Biochemist: The target is asparagine synthetase B from Bacteroidota: MKAMIKSATMVLAAMTISVNAFAQETKKPASPAATATGKIKDANITIAYASPSVKDRKIWGDLVAYDKVWRAGANEATTFETDKDVTVQGKKLPAGKYSFFLVPKESGTWTAVFNKESKQWGAYKYEESKDALRVDVKTKALQTKQETLVYKIDSNGFTMDWDKISVPVEIK

The starting antibody Fv is: VH: QITLKESGPTLVKPTQTLTLTCTFSGFSLSDAIVTASWIRQPPGKALEWLALIDEYDDEKNNPSLKSRLTVTKDTSKNQVVLTMTNMDPVDTATYYCARLYLKLVFDYWGQGTLVTVSS VL: DIQMTQSPSSLSTSVGDRVTITCRASQGISKSLAWYQQKPGKAPKLLIYEASKLQSGVASRFSGSGSGTDFTFTISSLQPEDVATYFCQQTFEFPFTFGQGTKLEIK

The predicted pose of the binder on its target:
Amino acid sequence: MKAMIKSATMVLAAMTISVNAFAQETKKPASPAATATGKIKDANITIAYASPSVKDRKIWGDLVAYDKVWRAGANEATTFETDKDVTVQGKKLPAGKYSFFLVPKESGTWTAVFNKESKQWGAYKYEESKDALRVDVKTKALQTKQETLVYKIDSNGFTMDWDKISVPVEIK
Amino acid sequence: QITLKESGPTLVKPTQTLTLTCTFSGFSLSDAIVTASWIRQPPGKALEWLALIDEYDDEKNNPSLKSRLTVTKDTSKNQVVLTMTNMDPVDTATYYCARLYLKLVFDYWGQGTLVTVSS
Amino acid sequence: DIQMTQSPSSLSTSVGDRVTITCRASQGISKSLAWYQQKPGKAPKLLIYEASKLQSGVASRFSGSGSGTDFTFTISSLQPEDVATYFCQQTFEFPFTFGQGTKLEIK
């Protein structure tokens, strides 16, 4: 693959690339599916998501609006699943599978949302009445840009990192 | 005021590739919750949803046509482009671009362009 | 795919009459249904979403009802400008599918 990229002449004009180069390359999703798994105490946690890229775009306040529910990923809503009851930012969340959303805020304190409707595309049909939990989360600045959105699970909870922002969610 | 306009060829020969462009005005394709779709209507027949592309450049295509469709976006020109390969006379239709909005409805449509596929 | 079946295929009636058009989904779609109006030579216009909610700027004589598989679109008092083809769309799952339409004419 590396040699093919070097030989494909990425500066090739759209007219030629559209005919020949596209015939060889299978179209990859712009936001590939990904899964994070981990254990917090005795709870097994699974986060399933699609991972968008920054691609030199302005993210916060532009591609992702402030003060609006956001799928915290791409394509289908990000899901958070736990096989045990957990405490999220000091509030109880029963065992189950939820859609996970964020509400970005310019203040830097965002809202994390766990919604009972675990199967939905984006936030197009989001209903606040189906929220199981809403909690405040304090964002952190990243020194190095995170090009692809990533979830990581550790013993204290999980983080969503994308662009120059990290969103840590405490789980006990 | 939001408007959408389709442009491209009105006559295409069988086996050729169709390329249609949708130009948005009064609205930016980089805005949140903006997903552009292509929908066609054969003469006297029902509308058929073809494909969409969202703000992350993620696509969904009608499974019946998936291998023939590509949708791309040029945010600098506020345009969405449909490419449909291997055209056949049964693909003769009016092609619309439309905005998919909240509750998965199409709230703004272009005026449409008739594409005839014949020898 | 979810098939959408409309009835009737055409309808001719008088100004002031009540018009009723039905749409049936091949499976349950809850209230995930929209209604569109398409005048000759024009693009479709959204009238009703989520089965019964009126889109902004749409006249109150238009209404919708139903849930599950059976849906009804109503014009309470037909006006001359309502001559059009009306069709439903399921908004429940991909691929989105549309009814074949009901052509409405005035006698």
């Amino acid at each position: 693959m590396k040699a093919m990229i070097k030989s494909a002449t990425m500066v090739l004009a759209a007219m030629t690339i559209s005919v020949n180069a596209f015939a060889q390359e299978t179209k990859k999703p712009a936001s590939p599916a990904a899964t994070a798994t981990g254990k917090i105490k005795d709870a097994n946690i699974t986060i399933a998501y699609a991972s968008p890229s920054v691609k030199d775009r302005k993210i916060w306040g532009d591609l992702v609006a402030y003060d609006k529910v956001w799928r915290a990923g791409a394509n289908e809503a990000t899901t958070f699943e736990t096989d045990k009851d957990v405490t999220v930012q000091g509030k109880k969340l029963p065992a189950g599978k939820y859609s996970f959303f964020l509400v970005p805020k310019e203040s830097g304190t965002w809202t994390a949302v766990f919604n009972k409707e675990s199967k939905q595309w984006g936030a197009y049909k989001y209903e606040e009445s189906k929220d199981a939990l809403r909690v405040d989360v304090k964002t952190k600045a990243l020194q190095t840009k995170q090009e692809t959105l990533v979830y990581k699970i550790d013993s204290n909870g999980f983080t969503m990192d994308w662009d120059k922002i990290s969103v840590p969610v405490e789980i006990k | 005021q939001i408007t959408l306009k389709e442009s491209g060829p009105t006559l295409v020969k069988p086996t050729q590739t169709l390329t249609l462009t949708c130009t948005f005005s009064g609205f930016s394709l980089s805005d949140a919750i903006v997903t552009a779709s292509w929908i066609r209507q054969p003469p006297g027949k029902a509308l058929e949803w073809l494909a969409l592309i969202d703000e992350y450049d993620d696509e969904k295509n009608n499974p019946s046509l998936k291998s023939r469709l590509t949708v791309t976006k040029d945010t600098s020109k506020n345009q969405v482009v449909l490419t449909m390969t291997n055209m056949d006379p049964v693909d003769t239709a009016t092609y619309y671009c439309a905005r998919l909005y909240l509750k998965l409805v199409f709230d703004y449509w272009g005026q449409g362009t008739l594409v005839t596929v014949s020898s | 795919d979810i098939q959408m079946t409309q009835s009737p295929s055409s309808l001719s009636t008088s100004v002031g009459d009540r018009v009723t058009i039905t749409c049936r989904a091949s499976q349950g779609i809850s209230k995930s249904l929209a209604w569109y109006q398409q005048k000759p030579g024009k693009a479709p216009k959204l009238l009703i979403y989520e089965a019964s909610k009126l889109q902004s700027g749409v006249a109150s004589r238009f209404s919708g009802s139903g849930s599950g598989t059976d849906f009804t679109f109503t014009i309470s008092s037909l006006q001359p400008e309502d001559v059009a083809t009306y069709f439903c769309q399921q908004t429940f799952e991909f691929p989105f599918t549309f009814g074949q339409g009901t052509k409405l004419e005035i006698k």

How does it sit?

Structural biologist: All structures and binding outcomes here are computed, and none has been checked by experiment. Numbering runs sequentially along each chain; HC and LC mark the antibody's heavy and light chains, and unmarked residues are the target's. CDR-H2 lies against loops bearing Ser31, Leu63 and Arg71, while CDR-H3 and the light chain meet Trp121, Tyr124 and Lys125.

Biochemist: What does HC Tyr101Gly do? That CDR-H3 tyrosine only grazes Tyr124.

Structural biologist: Predicted binding is improved, making this mutant the running best. HC Asp58 gains a hydrogen bond to the Ala30 backbone, though HC Leu102 loses its packing against Tyr124. Glycine may let the loop settle differently, but the contacts offer no clear explanation.

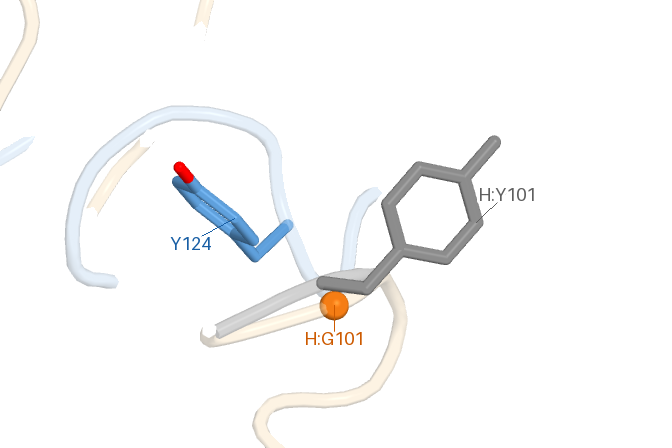
HC Tyr101Gly beside Tyr124, with the old side chain gray, the new orange and the target blue. Dashes in these pictures mark polar contacts in a single prediction; some don't hold up in repeat predictions, and the text doesn't count them.

Biochemist: And HC Asp31Gln, at a CDR-H1 position with no steady partner?

Structural biologist: Predicted binding is essentially unchanged, so aspartate stays. Glutamine just brushes Asp62, probably too lightly to matter.

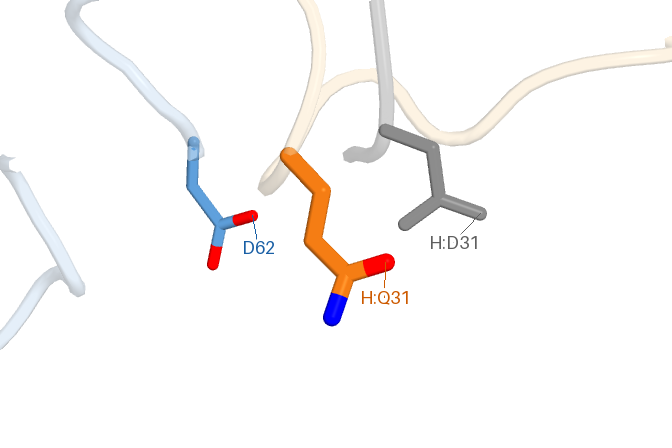
HC Asp31Gln near target Asp62.

Biochemist: What about HC Asp54Leu + HC Tyr56Glu + LC Ser32Glu?

Structural biologist: The aspartate pairs with Arg71, and the serine hydrogen-bonds to Lys125. The tyrosine nestles among Pro52, Leu63, Arg71, Ala74 and Trp162, hydrogen-bonding to Trp70 and the Gly73 backbone. Replacing them is predicted to destabilize the complex greatly. No reliable pose emerges; losing a salt bridge and putting charge in a largely nonpolar pocket could both contribute.

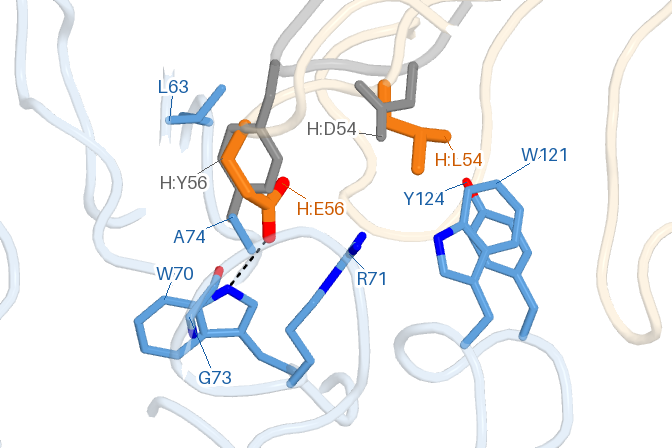
HC Asp54Leu + HC Tyr56Glu with target Leu63, Trp70 and Arg71.

Biochemist: How does HC Asp58Tyr + HC Lys103Tyr fare?

Structural biologist: The aspartate hydrogen-bonds to Ala30 and Ser31 and rests against Asn75; the lysine bonds to Tyr124, backbone to backbone. The result is a large predicted loss. That backbone bond survives, but HC Tyr58 lies against Asn75 and Trp121 without the aspartate's hydrogen bonds, and HC Lys60 loses Glu76 and Trp121. The ring may suit this polar site poorly.

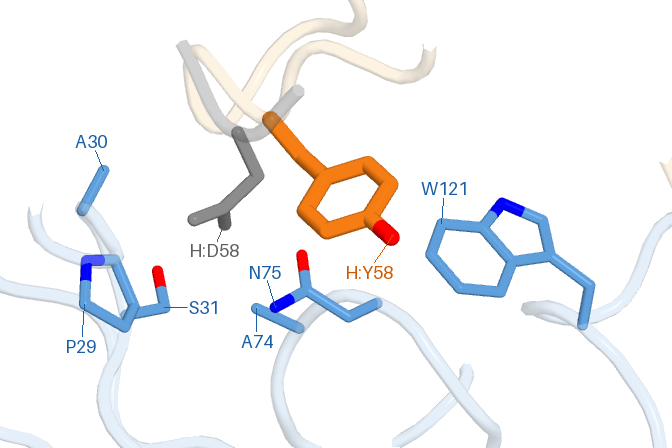
HC Asp58Tyr with target Ser31, Asn75 and Trp121.

Biochemist: LC Thr91 hydrogen-bonds through its backbone to Lys125. What happens with LC Thr91Arg?

Structural biologist: This mutant is expected to be a much weaker binder. Arginine hardly reaches Lys125, LC Ser32 loses its bond there too, and HC Lys60 leaves Trp121. A bulky cation probably crowds and repels the target lysine.

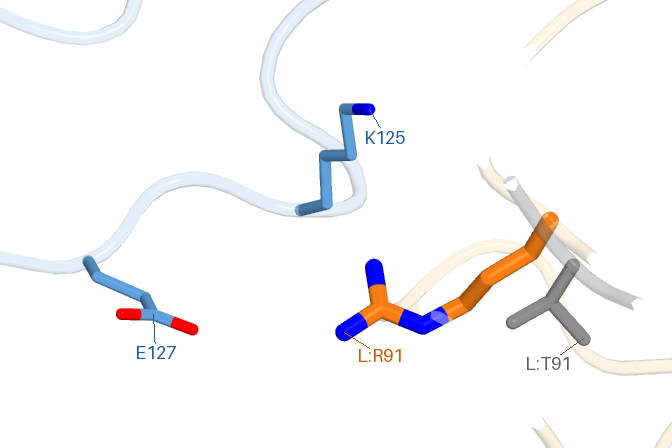
LC Thr91Arg with target Lys125 and Glu127.

Biochemist: And HC Asp58Ile + HC Leu102Val? The aspartate holds Ala30 and Ser31, while the leucine skims Tyr124.

Structural biologist: Predicted binding is sharply reduced, and the antibody cannot be placed with confidence. Isoleucine's side chain cannot hydrogen-bond, a plausible cause, though valine may share the blame.

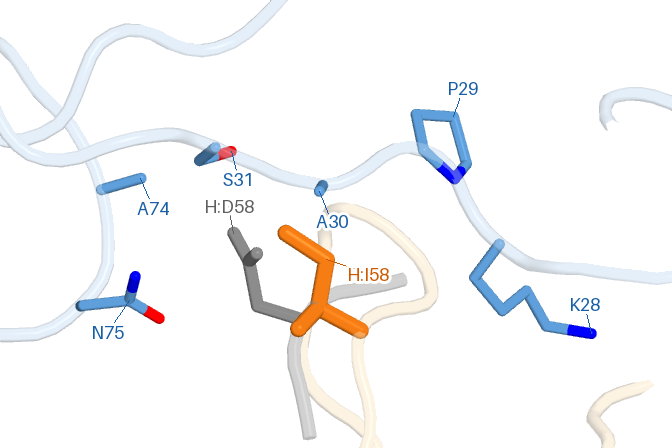
HC Asp58Ile with target Ala30, Ser31 and Asn75.

Biochemist: What of HC Leu104Phe + LC Phe94Ile? Both original residues lean on Trp121, the leucine also on Tyr124 and Lys125.

Structural biologist: The pair is expected to reduce affinity greatly. Both positions keep their partners, but HC Leu100 loses Trp121 and HC Asp58 its Ala30 bond. Shape may matter here as well as hydrophobicity.

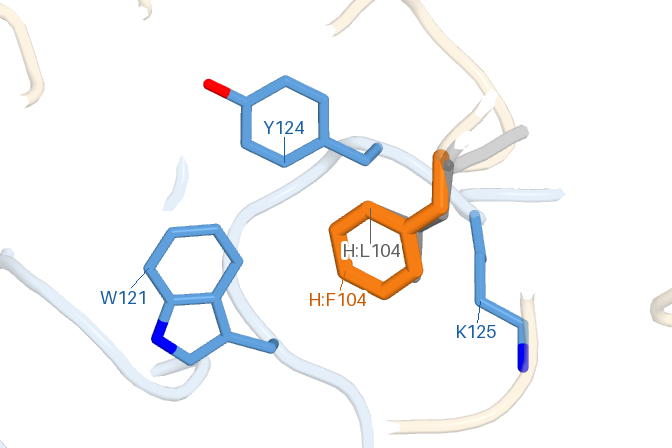
HC Leu104Phe with target Trp121, Tyr124 and Lys125.

Biochemist: How about HC Ile33Met + HC Lys60Val + LC Ser30Asp?

Structural biologist: The isoleucine touches Leu63, the lysine meets Glu76 and Trp121, and the serine has no steady partner. Together the mutations give a predicted gain and join the running best. HC Met33 packs against Tyr124 and bonds to it through its own backbone, while HC Ala32 reaches Val64. The other new residues make no lasting contact, and salt bridges to Glu76 and Lys27 disappear. Better CDR-H1 packing may compensate, but this mutant cannot apportion credit.

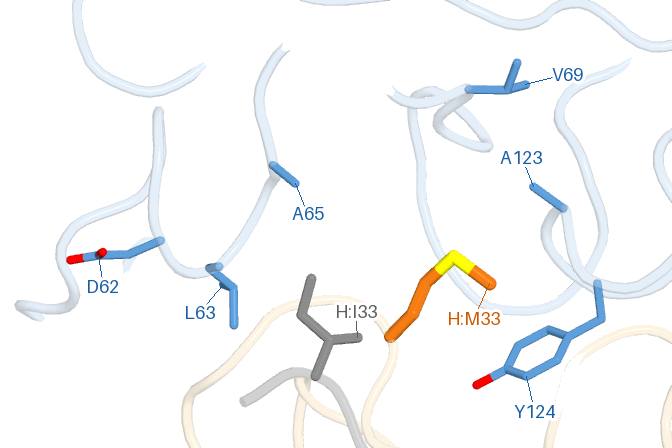
HC Ile33Met with target Leu63, Ala123 and Tyr124.

Biochemist: And HC Ser30Asp + HC Asp58Tyr + HC Leu100Tyr?

Structural biologist: The serine grazes Asp62 and Leu63, the aspartate bonds to Ser31, and the leucine sits against Tyr124. A large predicted loss follows, with no dependable pose. Added charge near Asp62, lost hydrogen bonds or crowding could each be responsible.

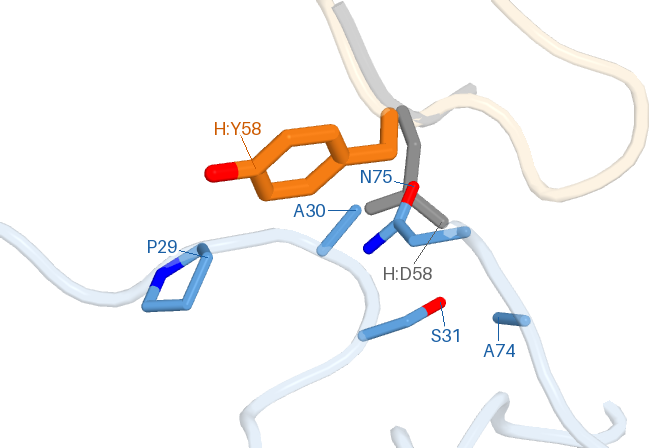
HC Asp58Tyr, laid onto the earlier design's pose, with target Ala30, Ser31 and Asn75.

Biochemist: LC Phe92 makes only glancing contact with Lys125. What does LC Phe92Asp do?

Structural biologist: Predicted binding is about the same, so phenylalanine stays. HC Glu59 regains its salt bridge to Lys27, but the aspartate scarcely meets Lys125. A nearby opposite charge apparently isn't enough.

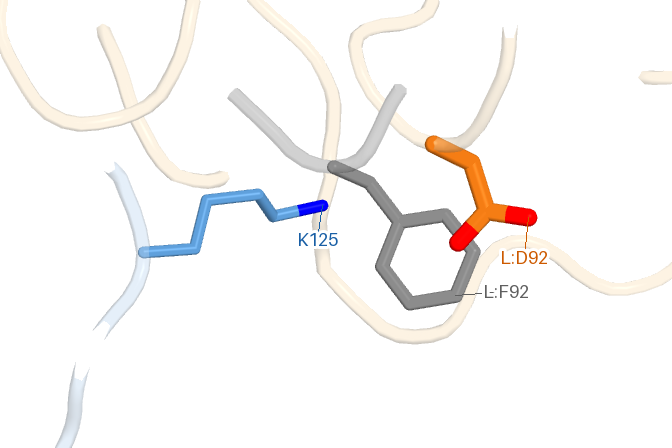
LC Phe92Asp near target Lys125.

Biochemist: What about HC Tyr56Gln, where the ring fills the pocket around Leu63 and Trp70?

Structural biologist: It is predicted to destabilize the complex. Glutamine keeps Pro52 and bonds to Arg57, but gives up the ring's other packing and its bonds to Trp70 and Gly73. A salt bridge gained between HC Asp57 and Lys55 seemingly cannot make up for the emptier pocket.

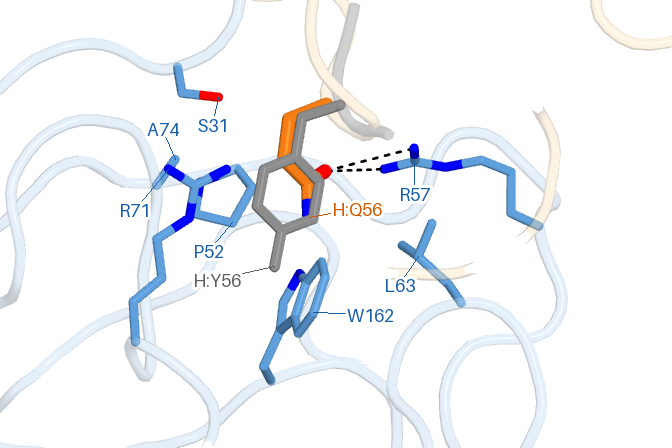
HC Tyr56Gln with target Pro52, Arg57 and Leu63.

Biochemist: And HC Asp31Lys + HC Ala36Val? The aspartate now brushes Asp62, and the alanine has no steady target contact.

Structural biologist: The pair is expected to enhance affinity and is carried forward. Lysine forms a salt bridge with Asp62, while valine stays off the target. The charge pairing is the visible change, but valine could be acting indirectly, perhaps by supporting the loop.

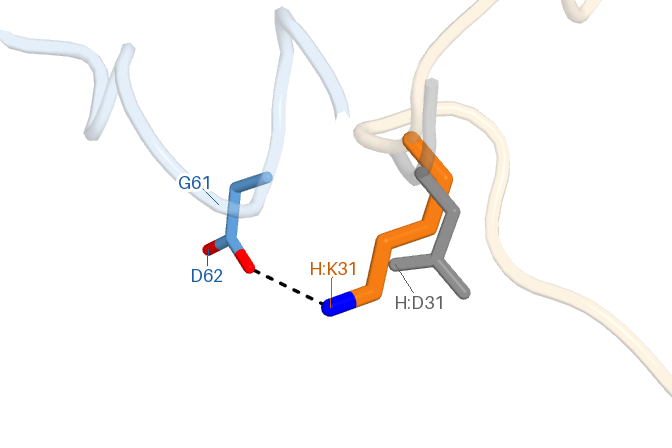
HC Asp31Lys with target Gly61 and Asp62.

Biochemist: What happens with HC Leu52Arg + HC Leu102Val? These leucines rest on Trp121 and Tyr124, respectively.

Structural biologist: Predicted binding is reduced. Arginine still meets Trp121, but valine only skims Tyr124. Thinner packing or charge beside Trp121 may outweigh new contacts from HC Thr35 to Trp121 and HC Asp57 to Arg57.

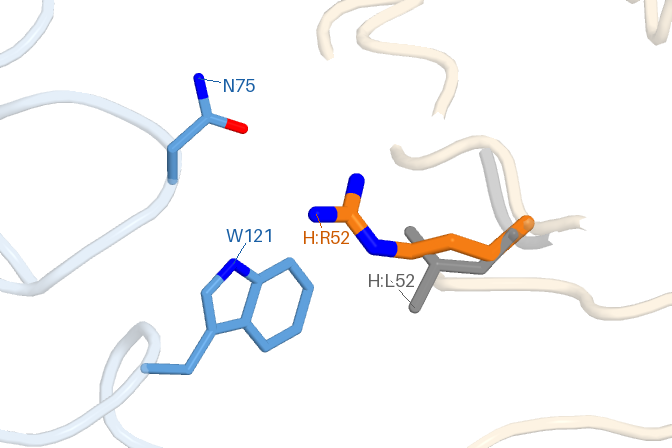
HC Leu52Arg with target Asn75 and Trp121.

Biochemist: And HC Asp58Thr alone, given the aspartate's bonds to Ala30 and Ser31?

Structural biologist: That is a predicted loss. Threonine packs against Asn75 and bonds to it, but releases Ala30 and Ser31. This suggests that aspartate's particular hydrogen bonds matter, consistent with the tyrosine and isoleucine mutants.

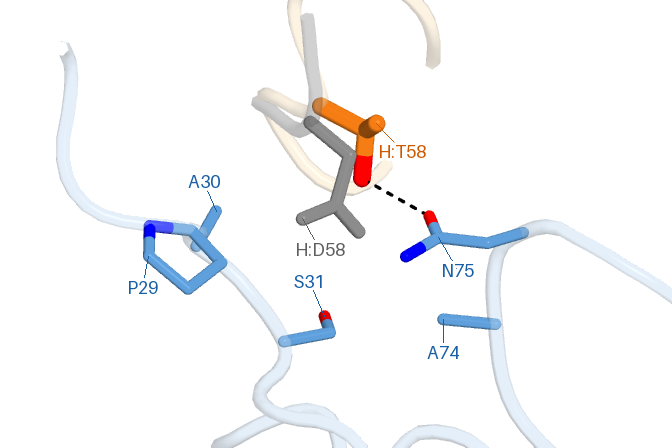
HC Asp58Thr with target Ala30, Ser31 and Asn75.

Biochemist: HC Lys31 pairs with Asp62. How does HC Lys31Gly fare?

Structural biologist: Predicted binding is practically unchanged, and lysine stays. Glycine merely grazes Asp62 and Leu63, so the salt bridge looks dispensable. The earlier gain may owe something to HC Val36 or to removing the aspartate.

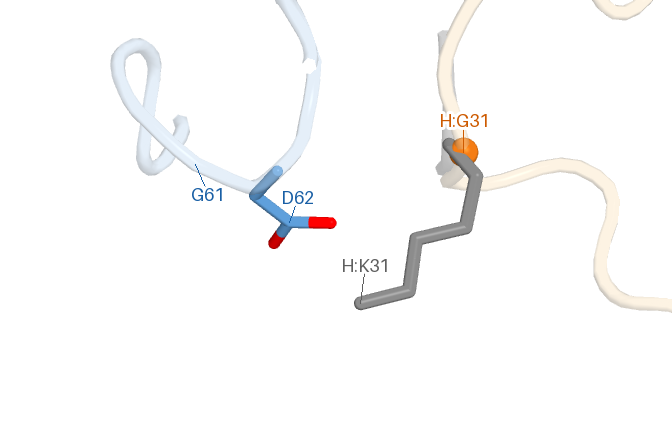
HC Lys31Gly with target Gly61 and Asp62.

Biochemist: What about the reversal HC Met33Ile? Methionine now lies against Ala123 and Tyr124.

Structural biologist: This mutant is expected to be a weaker binder. Isoleucine keeps Tyr124 but loses Ala123, and the HC Lys31 salt bridge goes. This isolates a contribution from methionine, probably through its longer, more flexible reach.

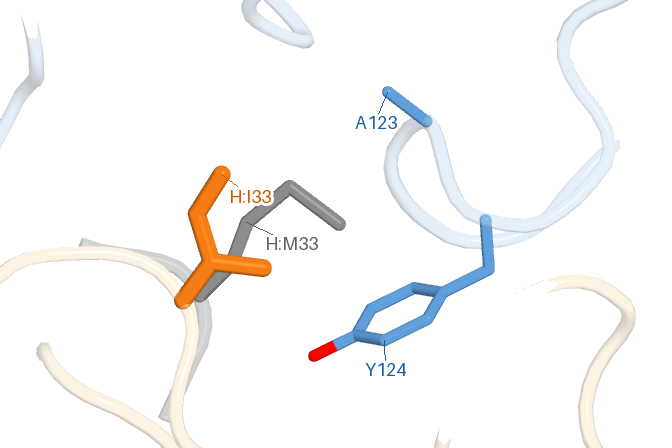
HC Met33Ile with target Ala123 and Tyr124.

Biochemist: And HC Asp54Trp + LC Thr91Asp? The aspartate pairs with Arg71, and the threonine's backbone bonds to Lys125.

Structural biologist: They are predicted to destabilize the complex severely. Tryptophan contacts Asn75, Trp121 and Tyr124, and LC Asp91 forms a salt bridge with Lys125. However, HC position 54 no longer pairs with Arg71, and HC Ala32 loses Asp62, Val64 and Ala65. The bulky ring may displace CDR-H1, though neither mutation is assessed alone.

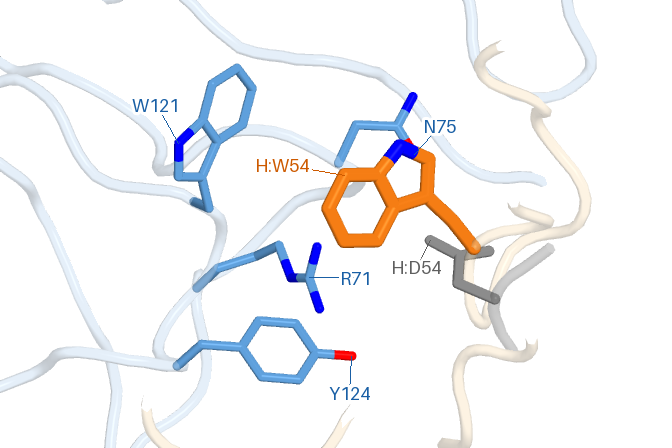
HC Asp54Trp with target Arg71, Asn75, Trp121 and Tyr124.

Biochemist: Which design is best overall?

Structural biologist: The one carrying HC Asp31Lys + HC Ile33Met + HC Ala36Val + HC Lys60Val + HC Tyr101Gly + LC Ser30Asp. Its interface is confidently modelled, and it is expected to be a far stronger binder than the start: VH: QITLKESGPTLVKPTQTLTLTCTFSGFSLSKAMVTVSWIRQPPGKALEWLALIDEYDDEVNNPSLKSRLTVTKDTSKNQVVLTMTNMDPVDTATYYCARLGLKLVFDYWGQGTLVTVSS VL: DIQMTQSPSSLSTSVGDRVTITCRASQGIDKSLAWYQQKPGKAPKLLIYEASKLQSGVASRFSGSGSGTDFTFTISSLQPEDVATYFCQQTFEFPFTFGQGTKLEIK

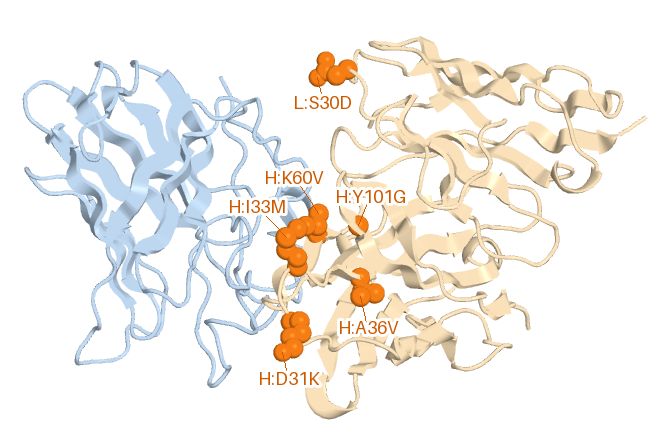
The final complex, with the target pale blue, the antibody pale orange and side chains differing from the start as orange spheres.

Biochemist: So what does this target want from a binder?

Structural biologist: The predictions favor tyrosine at HC 56 to fill the pocket by Trp70, aspartate at HC 58 to hydrogen-bond with Ala30 and Ser31, flexible methionine at HC 33 against Ala123 and Tyr124, and compact threonine at LC 91 beside Lys125. Less directly, combined mutants support aspartate at HC 54 facing Arg71, with leucines at HC 52, 100, 102 and 104 and phenylalanine at LC 94 around Trp121 and Tyr124.

They argue against a bulky cation beside Lys125, smaller polar residues in the tyrosine's pocket, and hydrophobic replacements for those aspartates. A new salt bridge is no guarantee of a predicted gain, especially when existing packing and hydrogen bonds are lost.